The target is a YchJ-like protein with a middle NTF2-like domain, and the sequence here may be just one domain of it. Its site combines an exposed strand edge with a patch of aromatic and aliphatic side chains, bordered by charged residues. Every structure and outcome below comes from computation, and none has been checked in an experiment.

Target sequence: MTDSKQCPCTLGALYALCCGPLLSGQAPAATAEALMRSRYTAYVERNISYLLRTWHPSTRPSVLDPATIPTWCGLQIVRTERGRTDDDEGFVEFVATALVRHKLCTLHEVSRFVREAGQWLYVSGDLLEDGGPEEIRSSKTGRNDPCPCGSGKKYKKCCGTAA

Starting minibinder, 68 residues: QKKKKLKKKTTTKTFKINGIELIVTNTRYTDEDGDVEDIISLSQVKATTGLTRQQIFSAWQIIILLLQ

In silico complex, binder last:
């Protein structure tokens, strides 16, 4: 476990107290949101094994090349529908931001999750109209704040650089 | 750091990938020093079965190239 790293999922907790135990297999995700956040963290870390084993078999890709995964810069959960510990289906609406060829790209999606044999699994997602809500800009990390990608650098020296 | 004024310009283009029409919005912020930040977002014209993760990653690469 990394000892003092902020969790990339932007919940505001240390990695070791947030997504770390899920990625290591010490505990399963208790809710669809927890799974979604852990999968975001796995994308940040290019942890392909975790992504594939938490993917529902009906939609799991045969290949996910880590070289195609962009640098992730932020995650905002907009809302959830069901997906609690006593549910078997859940939906998580989120906006995730990535850096691609020095441009910020947003993914605004509602992801569907199901729980089978006590394990939450990602099934599929739909892109929503007009990108993320206006809040993504107003909630943007300050230039001197730690970068949400988990690098430990200031935002202005990491995902906030245009060059 | 001192506060800076931002200028905002937005452009929108439509692309078709695997029969799904996508709206791509590029919002360009320019500060008074000329530093530029672009935010590119994707949405579907009509919500249906979404793109796979690999299709989304590929679409971003293609769209960035086409917007240059």
């Amino acid at each position: 476990m990394t000892d003092s790293k902020q969790c990339p999922c932007t919940l505001g907790a240390l990695y070791a107290l947030c997504c770390g135990p899920l990625l290591s297999g010490q505990a399963p995700a208790a809710t669809a949101e927890a799974l979604m956040r852990s999968r975001y963290t796995a994308y940040v870390e290019r942890n392909i094994s975790y992504l594939l084993r938490t993917w529902h078999p009906s939609t799991r890709p045969s290949v996910l090349d880590p070289a195609t995964i962009p640098t992730w810069c932020g995650l905002q959960i907009v809302r959830t529908e069901r997906g609690r510990t006593d549910d078997d289906e859940g939906f998580v609406e989120f906006v995730a931001t990535a850096l691609v060829r020095h441009k910020l790209c947003t993914l605004h999606e509602v992801s569907r999750f199901v729980r089978e044999a006590g394990q939450w699994l990602y099934v599929s997602g739909d892109l929503l109209e007009d990108g993320g809500p206006e809040e993504i800009r107003s909630s943007k990390t300050g230039r001197n704040d730690p970068c949400p990608c988990g690098s430990g650098k200031k935002y202005k020296k990491c995902c906030g650089t245009a060059a | 750091q001192k506060k800076k004024k931002l200028k905002k310009k937005t452009t929108t283009k439509t692309f078709k990938i695997n029969g799904i029409e996508l709206i791509v919005t590029n919002t360009r912020y320019t500060d008074e020093d000329g530093d530029v930040e672009d935010i590119i977002s994707l949405s579907q014209v009509k919500a249906t079965t979404g793109l796979t993760r690999q299709q989304i990653f590929s679409a971003w690469q293609i769209i960035i190239l086409l917007l240059q």

In the starting model, binder Asp38 and Ile40, on the third strand, pair with the backbone of target Leu104 and Thr106. The binder's helix sets Phe57 and Trp60 against the patch around target Pro70 and Trp72. Each variant is compared with the parent sequence, meaning the best design so far, and its changes carry forward only if it improves on that parent.

The first variant combines Ile56Glu and Gln61Ile in the helix, and predicted affinity decreases. Binder Ile56 originally rests on target Leu107 and Leu127, and binder Gln61 on target Val100. The variant cannot be placed reliably. Burying a carboxylate between leucines is a plausible cost, but the two changes are not separated.

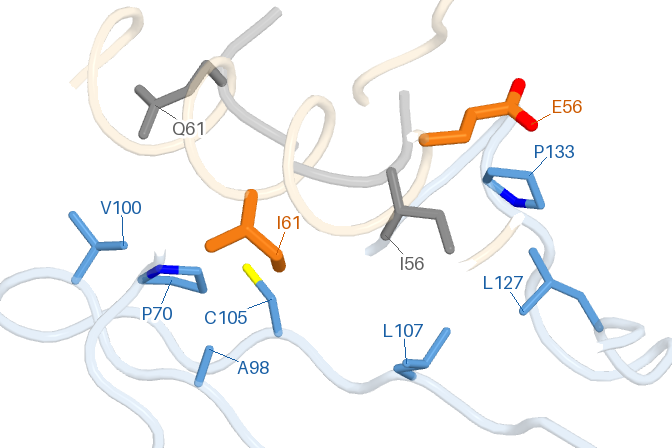
Ile56Glu and Gln61Ile, with old side chains in gray, new ones in orange and target residues, including Val100, Leu107 and Leu127, in blue. The close-ups each come from a single predicted structure, whose polar contacts are dashed; only those that persist from model to model count as bonds in the text.

With Leu6Glu and Gln61Glu, predicted affinity increases. On the first strand, binder Leu6 had no stable partner, whereas Glu6 forms a salt bridge with target Arg137. Binder Glu61 still touches target Val100 and adds a salt bridge to neighboring Arg101. Matching these arginines with acids probably helps, and both changes enter the parent sequence.

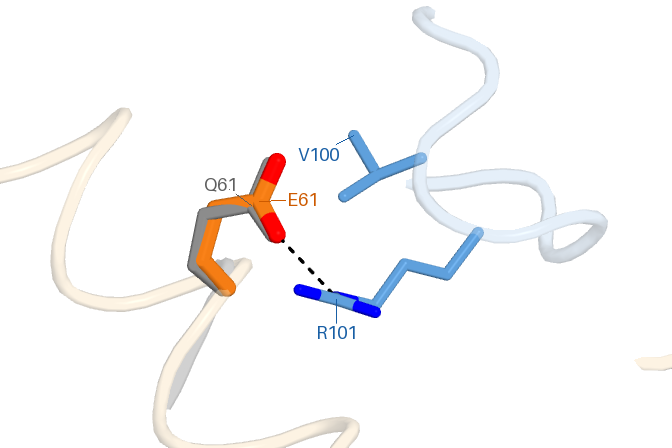
Gln61Glu beside target Val100 and Arg101.

Lys4Ser, Glu37Leu and Ser43Val together leave predicted affinity about the same. Binder loop position 4 makes no lasting contact either way. On the third strand, Leu37 trades a salt bridge with target Arg137 for packing against target Arg143 and Tyr155, while Val43 pairs with the backbone of target Glu129. The gains and losses may cancel.

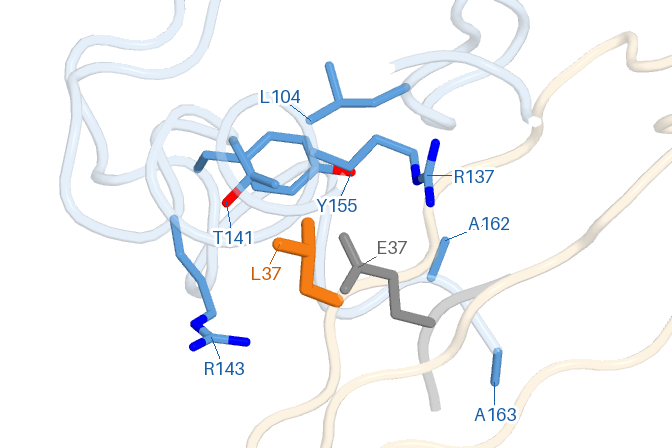
Glu37Leu with target Leu104, Arg137, Arg143 and Tyr155.

Ile23Glu with Glu61Trp produces a large decrease in predicted affinity. In the parent, second-strand Ile23 only grazes target Glu129, and binder Glu61 pairs with target Arg101. Tryptophan removes that negative charge and adds bulk, which could hurt, but there is no dependable pose to show which change is responsible.

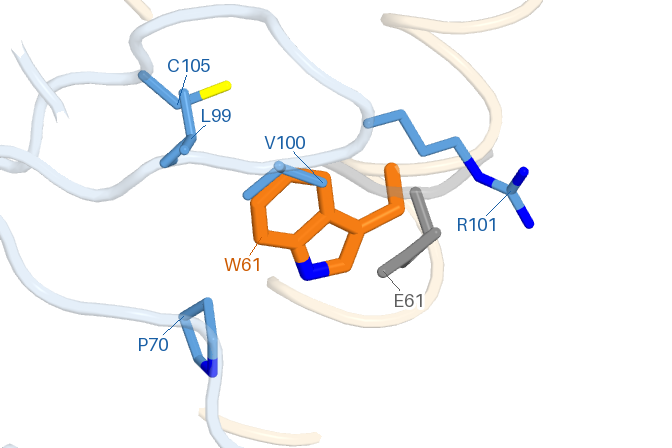
Glu61Trp, overlaid on the earlier design's pose, near target Pro70, Val100 and Arg101.

For Ile39Val, Gly50Lys and Arg53Lys, predicted affinity increases. Binder Lys50 gives a previously uninvolved loop position a salt bridge to target Asp126 and a hydrogen bond to target Ser124. On the third strand, the smaller Val39 still touches target Leu104. In the helix, Lys53 keeps the arginine's salt bridge to target Glu109 and hydrogen bond to target Tyr122, but leaves target Tyr43. All three changes carry forward.

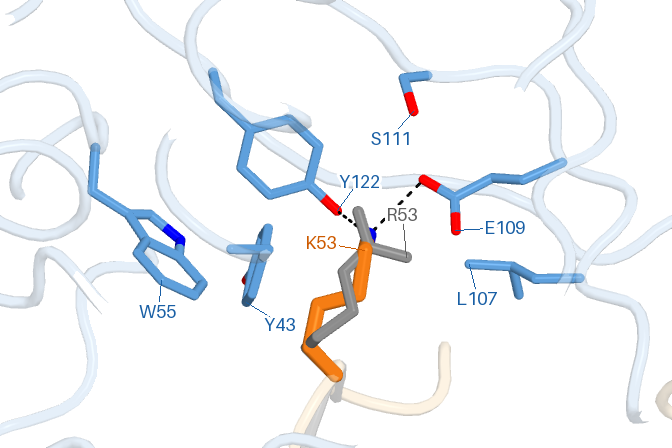
Arg53Lys among target Tyr43, Glu109 and Tyr122.

When Ser43Val is paired with Trp60Met, predicted affinity decreases. Binder Trp60 spans a hydrophobic pocket that includes target Pro70, Trp72, Ala98, Val100, Cys105 and Leu107, whereas methionine only brushes the cysteine. Binder Val43 meanwhile loses the serine's hydrogen bond to the backbone of target Glu129. An underfilled pocket is a reasonable explanation, although this variant does not isolate it.

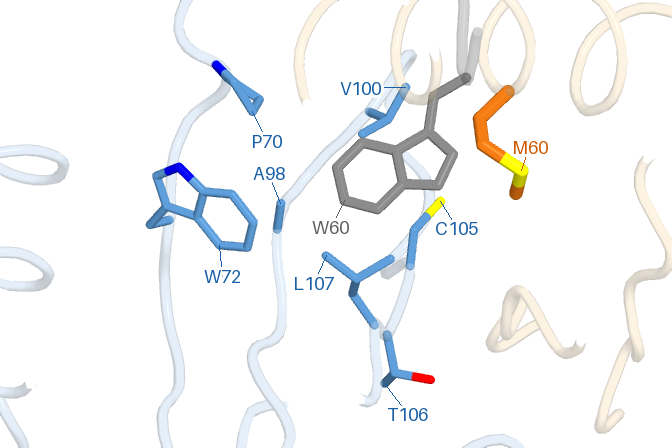
Trp60Met with target Pro70, Trp72, Val100, Cys105 and Leu107.

The combination of Lys8Ser and Ser43Asp decreases predicted affinity. Shortening first-strand Lys8 removes a salt bridge to target Glu134. Binder Asp43 hydrogen bonds to the backbone of target Asp130, but it brings a negative charge against that residue and target Glu129. Lost attraction and added repulsion could each contribute.

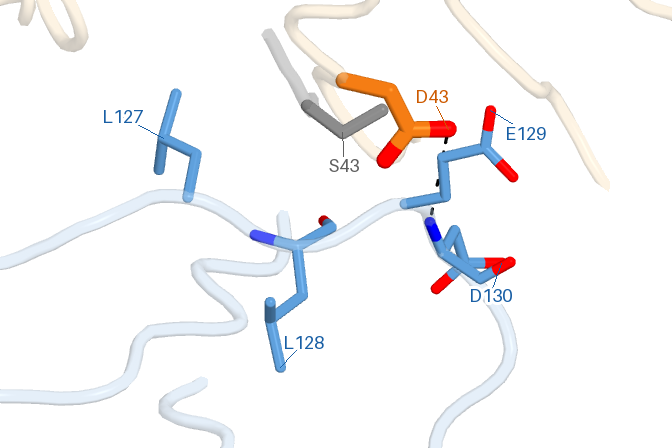
Ser43Asp beside target Leu127, Leu128, Glu129 and Asp130.

With Ser43Ala and Gln54Glu, predicted affinity is essentially unchanged. Binder Ala43 still touches target Glu129 but cannot make the serine's hydrogen bond. In the helix, Glu54 stays against target Leu64 and gains a hydrogen bond to the backbone of target Asp65, perhaps offsetting the loss.

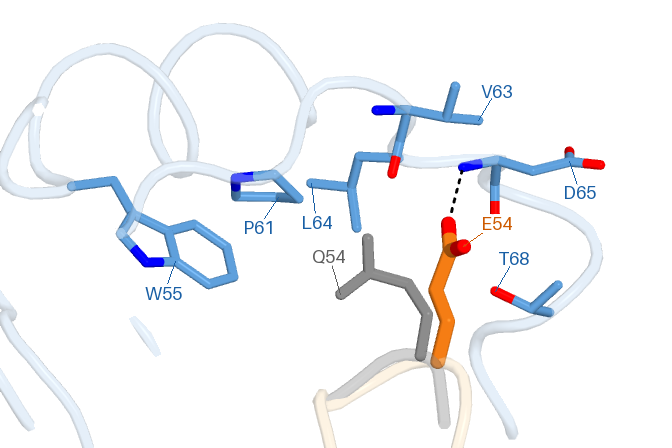
Gln54Glu near target Val63, Leu64 and Asp65.

Val39Ile and Lys53Arg restore two starting residues, and predicted affinity holds about level. Binder Ile39 adds contact with target Arg137, and binder Arg53 with target Tyr43, Trp55 and Leu107, without evident benefit. Since Lys50 is the only one of the three earlier changes left in this variant, it probably accounts for their gain. The parent keeps Val39 and Lys53.

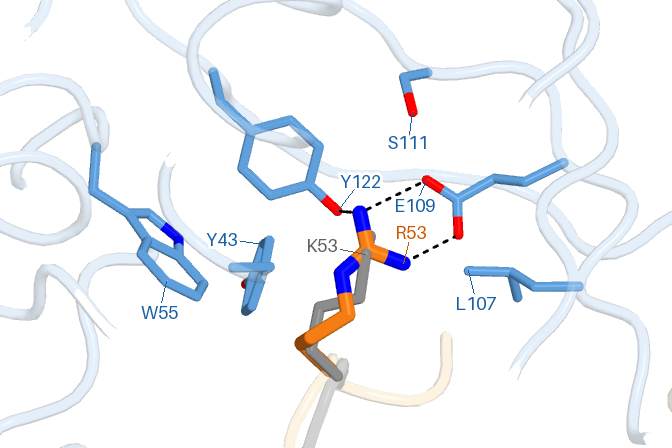
Lys53Arg with target Tyr43, Trp55, Leu107 and Glu109.

Combining Thr30Val with Lys53Arg makes little difference to predicted affinity. Binder position 30, on the second strand, has no persistent partner with either side chain. Arginine adds packing against target Tyr43 and Leu107, but lysine already supplies the same polar links, which may be what matters most there.

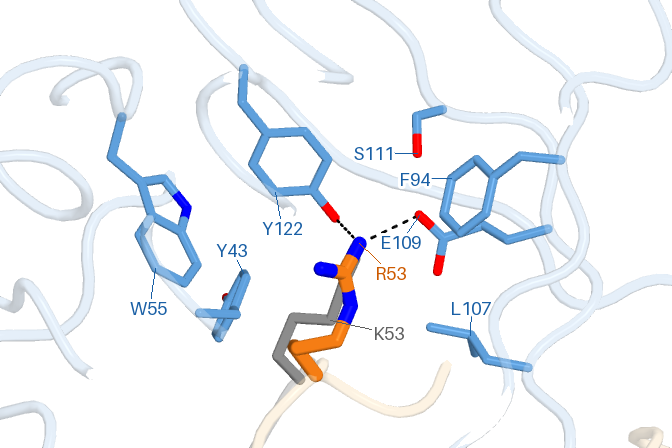
Lys53Arg with target Tyr43, Leu107, Glu109 and Tyr122.

Ile64Ala and Leu66Glu, near the end of the helix, increase predicted affinity and join the parent sequence. Binder Ala64 remains against target Val100 and Arg101 but no longer reaches target Lys103. Binder position 66 stays out of the interface. Glutamate generally suits an exposed helix surface, but the contacts do not explain this gain.

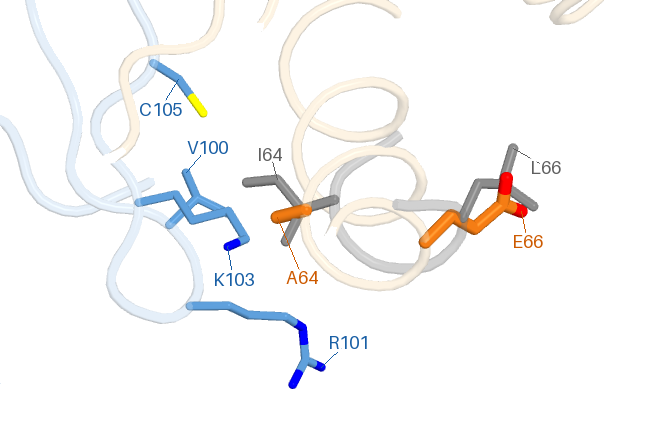
Ile64Ala and Leu66Glu with target Val100, Arg101, Lys103 and Cys105.

For Lys16Thr with Ser43Val, predicted affinity increases, so both are retained. First-strand position 16 has no stable contact before or after. Binder Ser43 has none in the current parent either, whereas valine lies against target Leu127, Leu128 and Glu129. Valine's packing and preference for strands may help, though the earlier variants containing it did not improve, so any benefit seems to depend on the accompanying changes.

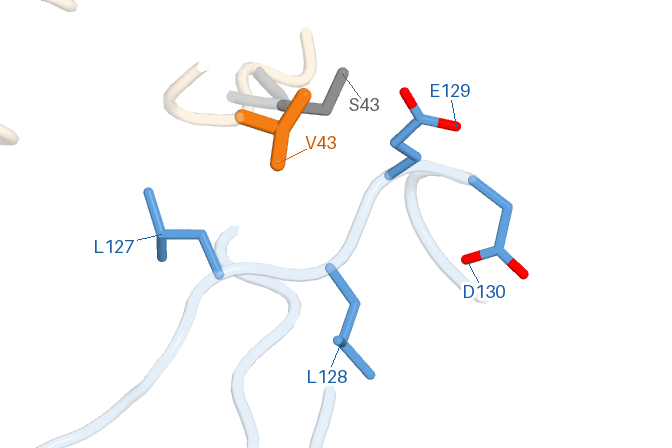
Ser43Val alongside target Leu127, Leu128 and Glu129.

With Glu6Gln, Ile40Leu and Phe57Val, predicted affinity decreases sharply. Binder Phe57 had touched target Tyr43, Thr68, Ile69, Pro70 and Trp72, and valine reaches only the proline. Binder Gln6 loses the salt bridge to target Arg137, while binder Leu40 preserves the strand pairing and side-chain packing. The lost ring and lost charge are both plausible causes.

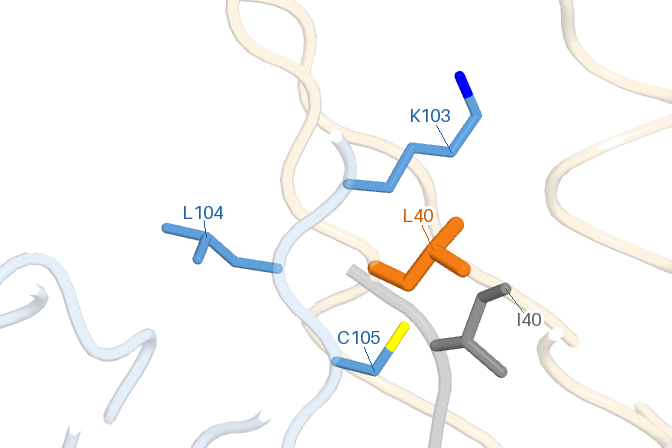
Ile40Leu beside target Lys103, Leu104 and Cys105.

Leu42Phe together with Lys53Arg increases predicted affinity. On the third strand, Leu42 only skimmed target Leu127, and the larger phenylalanine settles against it. Binder Arg53 adds target Tyr43 while keeping its polar links, and binder Tyr29 gains a hydrogen bond to target Glu135. Arginine brought no gain in its earlier pairings, but phenylalanine is not tried alone, so the credit stays with the pair. Both carry forward.

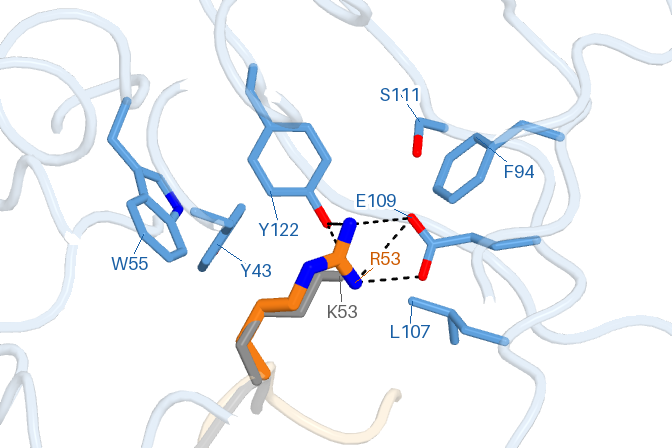
Lys53Arg among target Tyr43, Trp55, Glu109 and Tyr122.

Glu6Leu and Ala59Leu bring a decrease in predicted affinity. Helix position 59 makes no lasting contact with either residue. Binder Leu6 gives up the salt bridge to target Arg137, and binder Tyr29 and Glu37 lose their links to that arginine too, suggesting that the group holds it cooperatively.

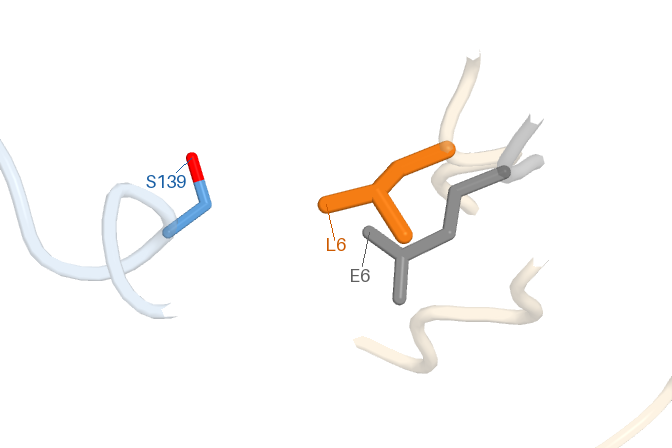
Glu6Leu with target Ser139, the old binder overlaid on the new pose.

When Glu6Thr accompanies Ile40Phe, predicted affinity decreases. Binder Phe40 maintains the strand pairing and still rests on target Lys103 and Cys105, while binder Thr6 loses the salt bridge to target Arg137. Every variant that removes Glu6 fares worse, which fits a useful role for its charge, although each also carries another change.

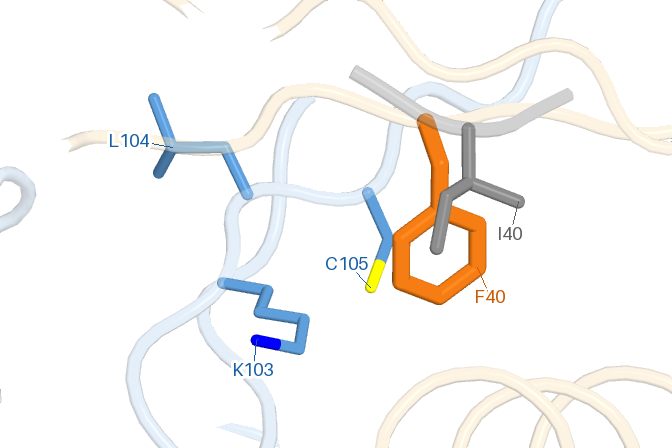
Ile40Phe beside target Lys103, Leu104 and Cys105.

The best design overall is the variant that introduced Leu42Phe with Lys53Arg, and its predicted affinity is far higher than the starting design's, with a confidently modelled interface. It carries Leu6Glu, Lys16Thr, Ile39Val, Leu42Phe, Ser43Val, Gly50Lys, Gln61Glu, Ile64Ala and Leu66Glu, with position 53 back at arginine.

Its sequence: QKKKKEKKKTTTKTFTINGIELIVTNTRYTDEDGDVEDVISFVQVKATTKLTRQQIFSAWEIIALELQ

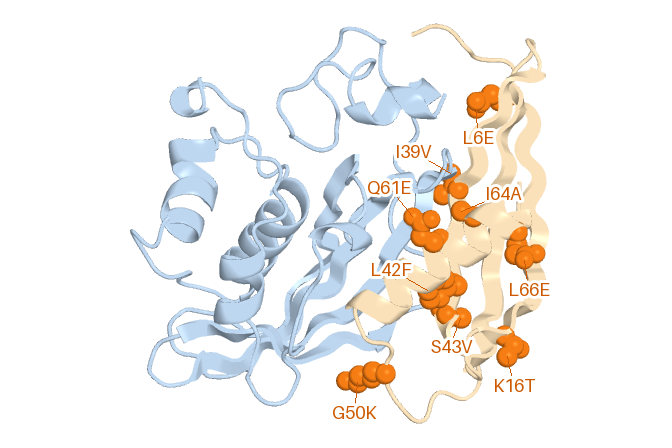
The whole final complex, with the target in pale blue, the binder in pale orange and side chains that differ from the start as orange spheres.

Against this target, the predictions favor a paired strand beside a helix that fills the hydrophobic patch. On the binder's helix, that means large aromatics at 57 and 60 and an aliphatic residue at 56, while alanine suffices at 64. On the strand, it means backbone pairing at 38 and 40, with nonpolar side chains at 42 and 43 against target Leu127.

Around that core, the favored designs match charges: binder glutamates at 6 and 61 face target Arg137 and Arg101, binder Lys50 faces target Asp126, and arginine or lysine at binder position 53 faces target Glu109. Because the changes came in groups, individual roles remain inferences. The predictions argue against shrinking the helix aromatics, removing the acids at 6 and 61, or putting an acid at 56 among the target's leucines or at 43 beside its acidic loop.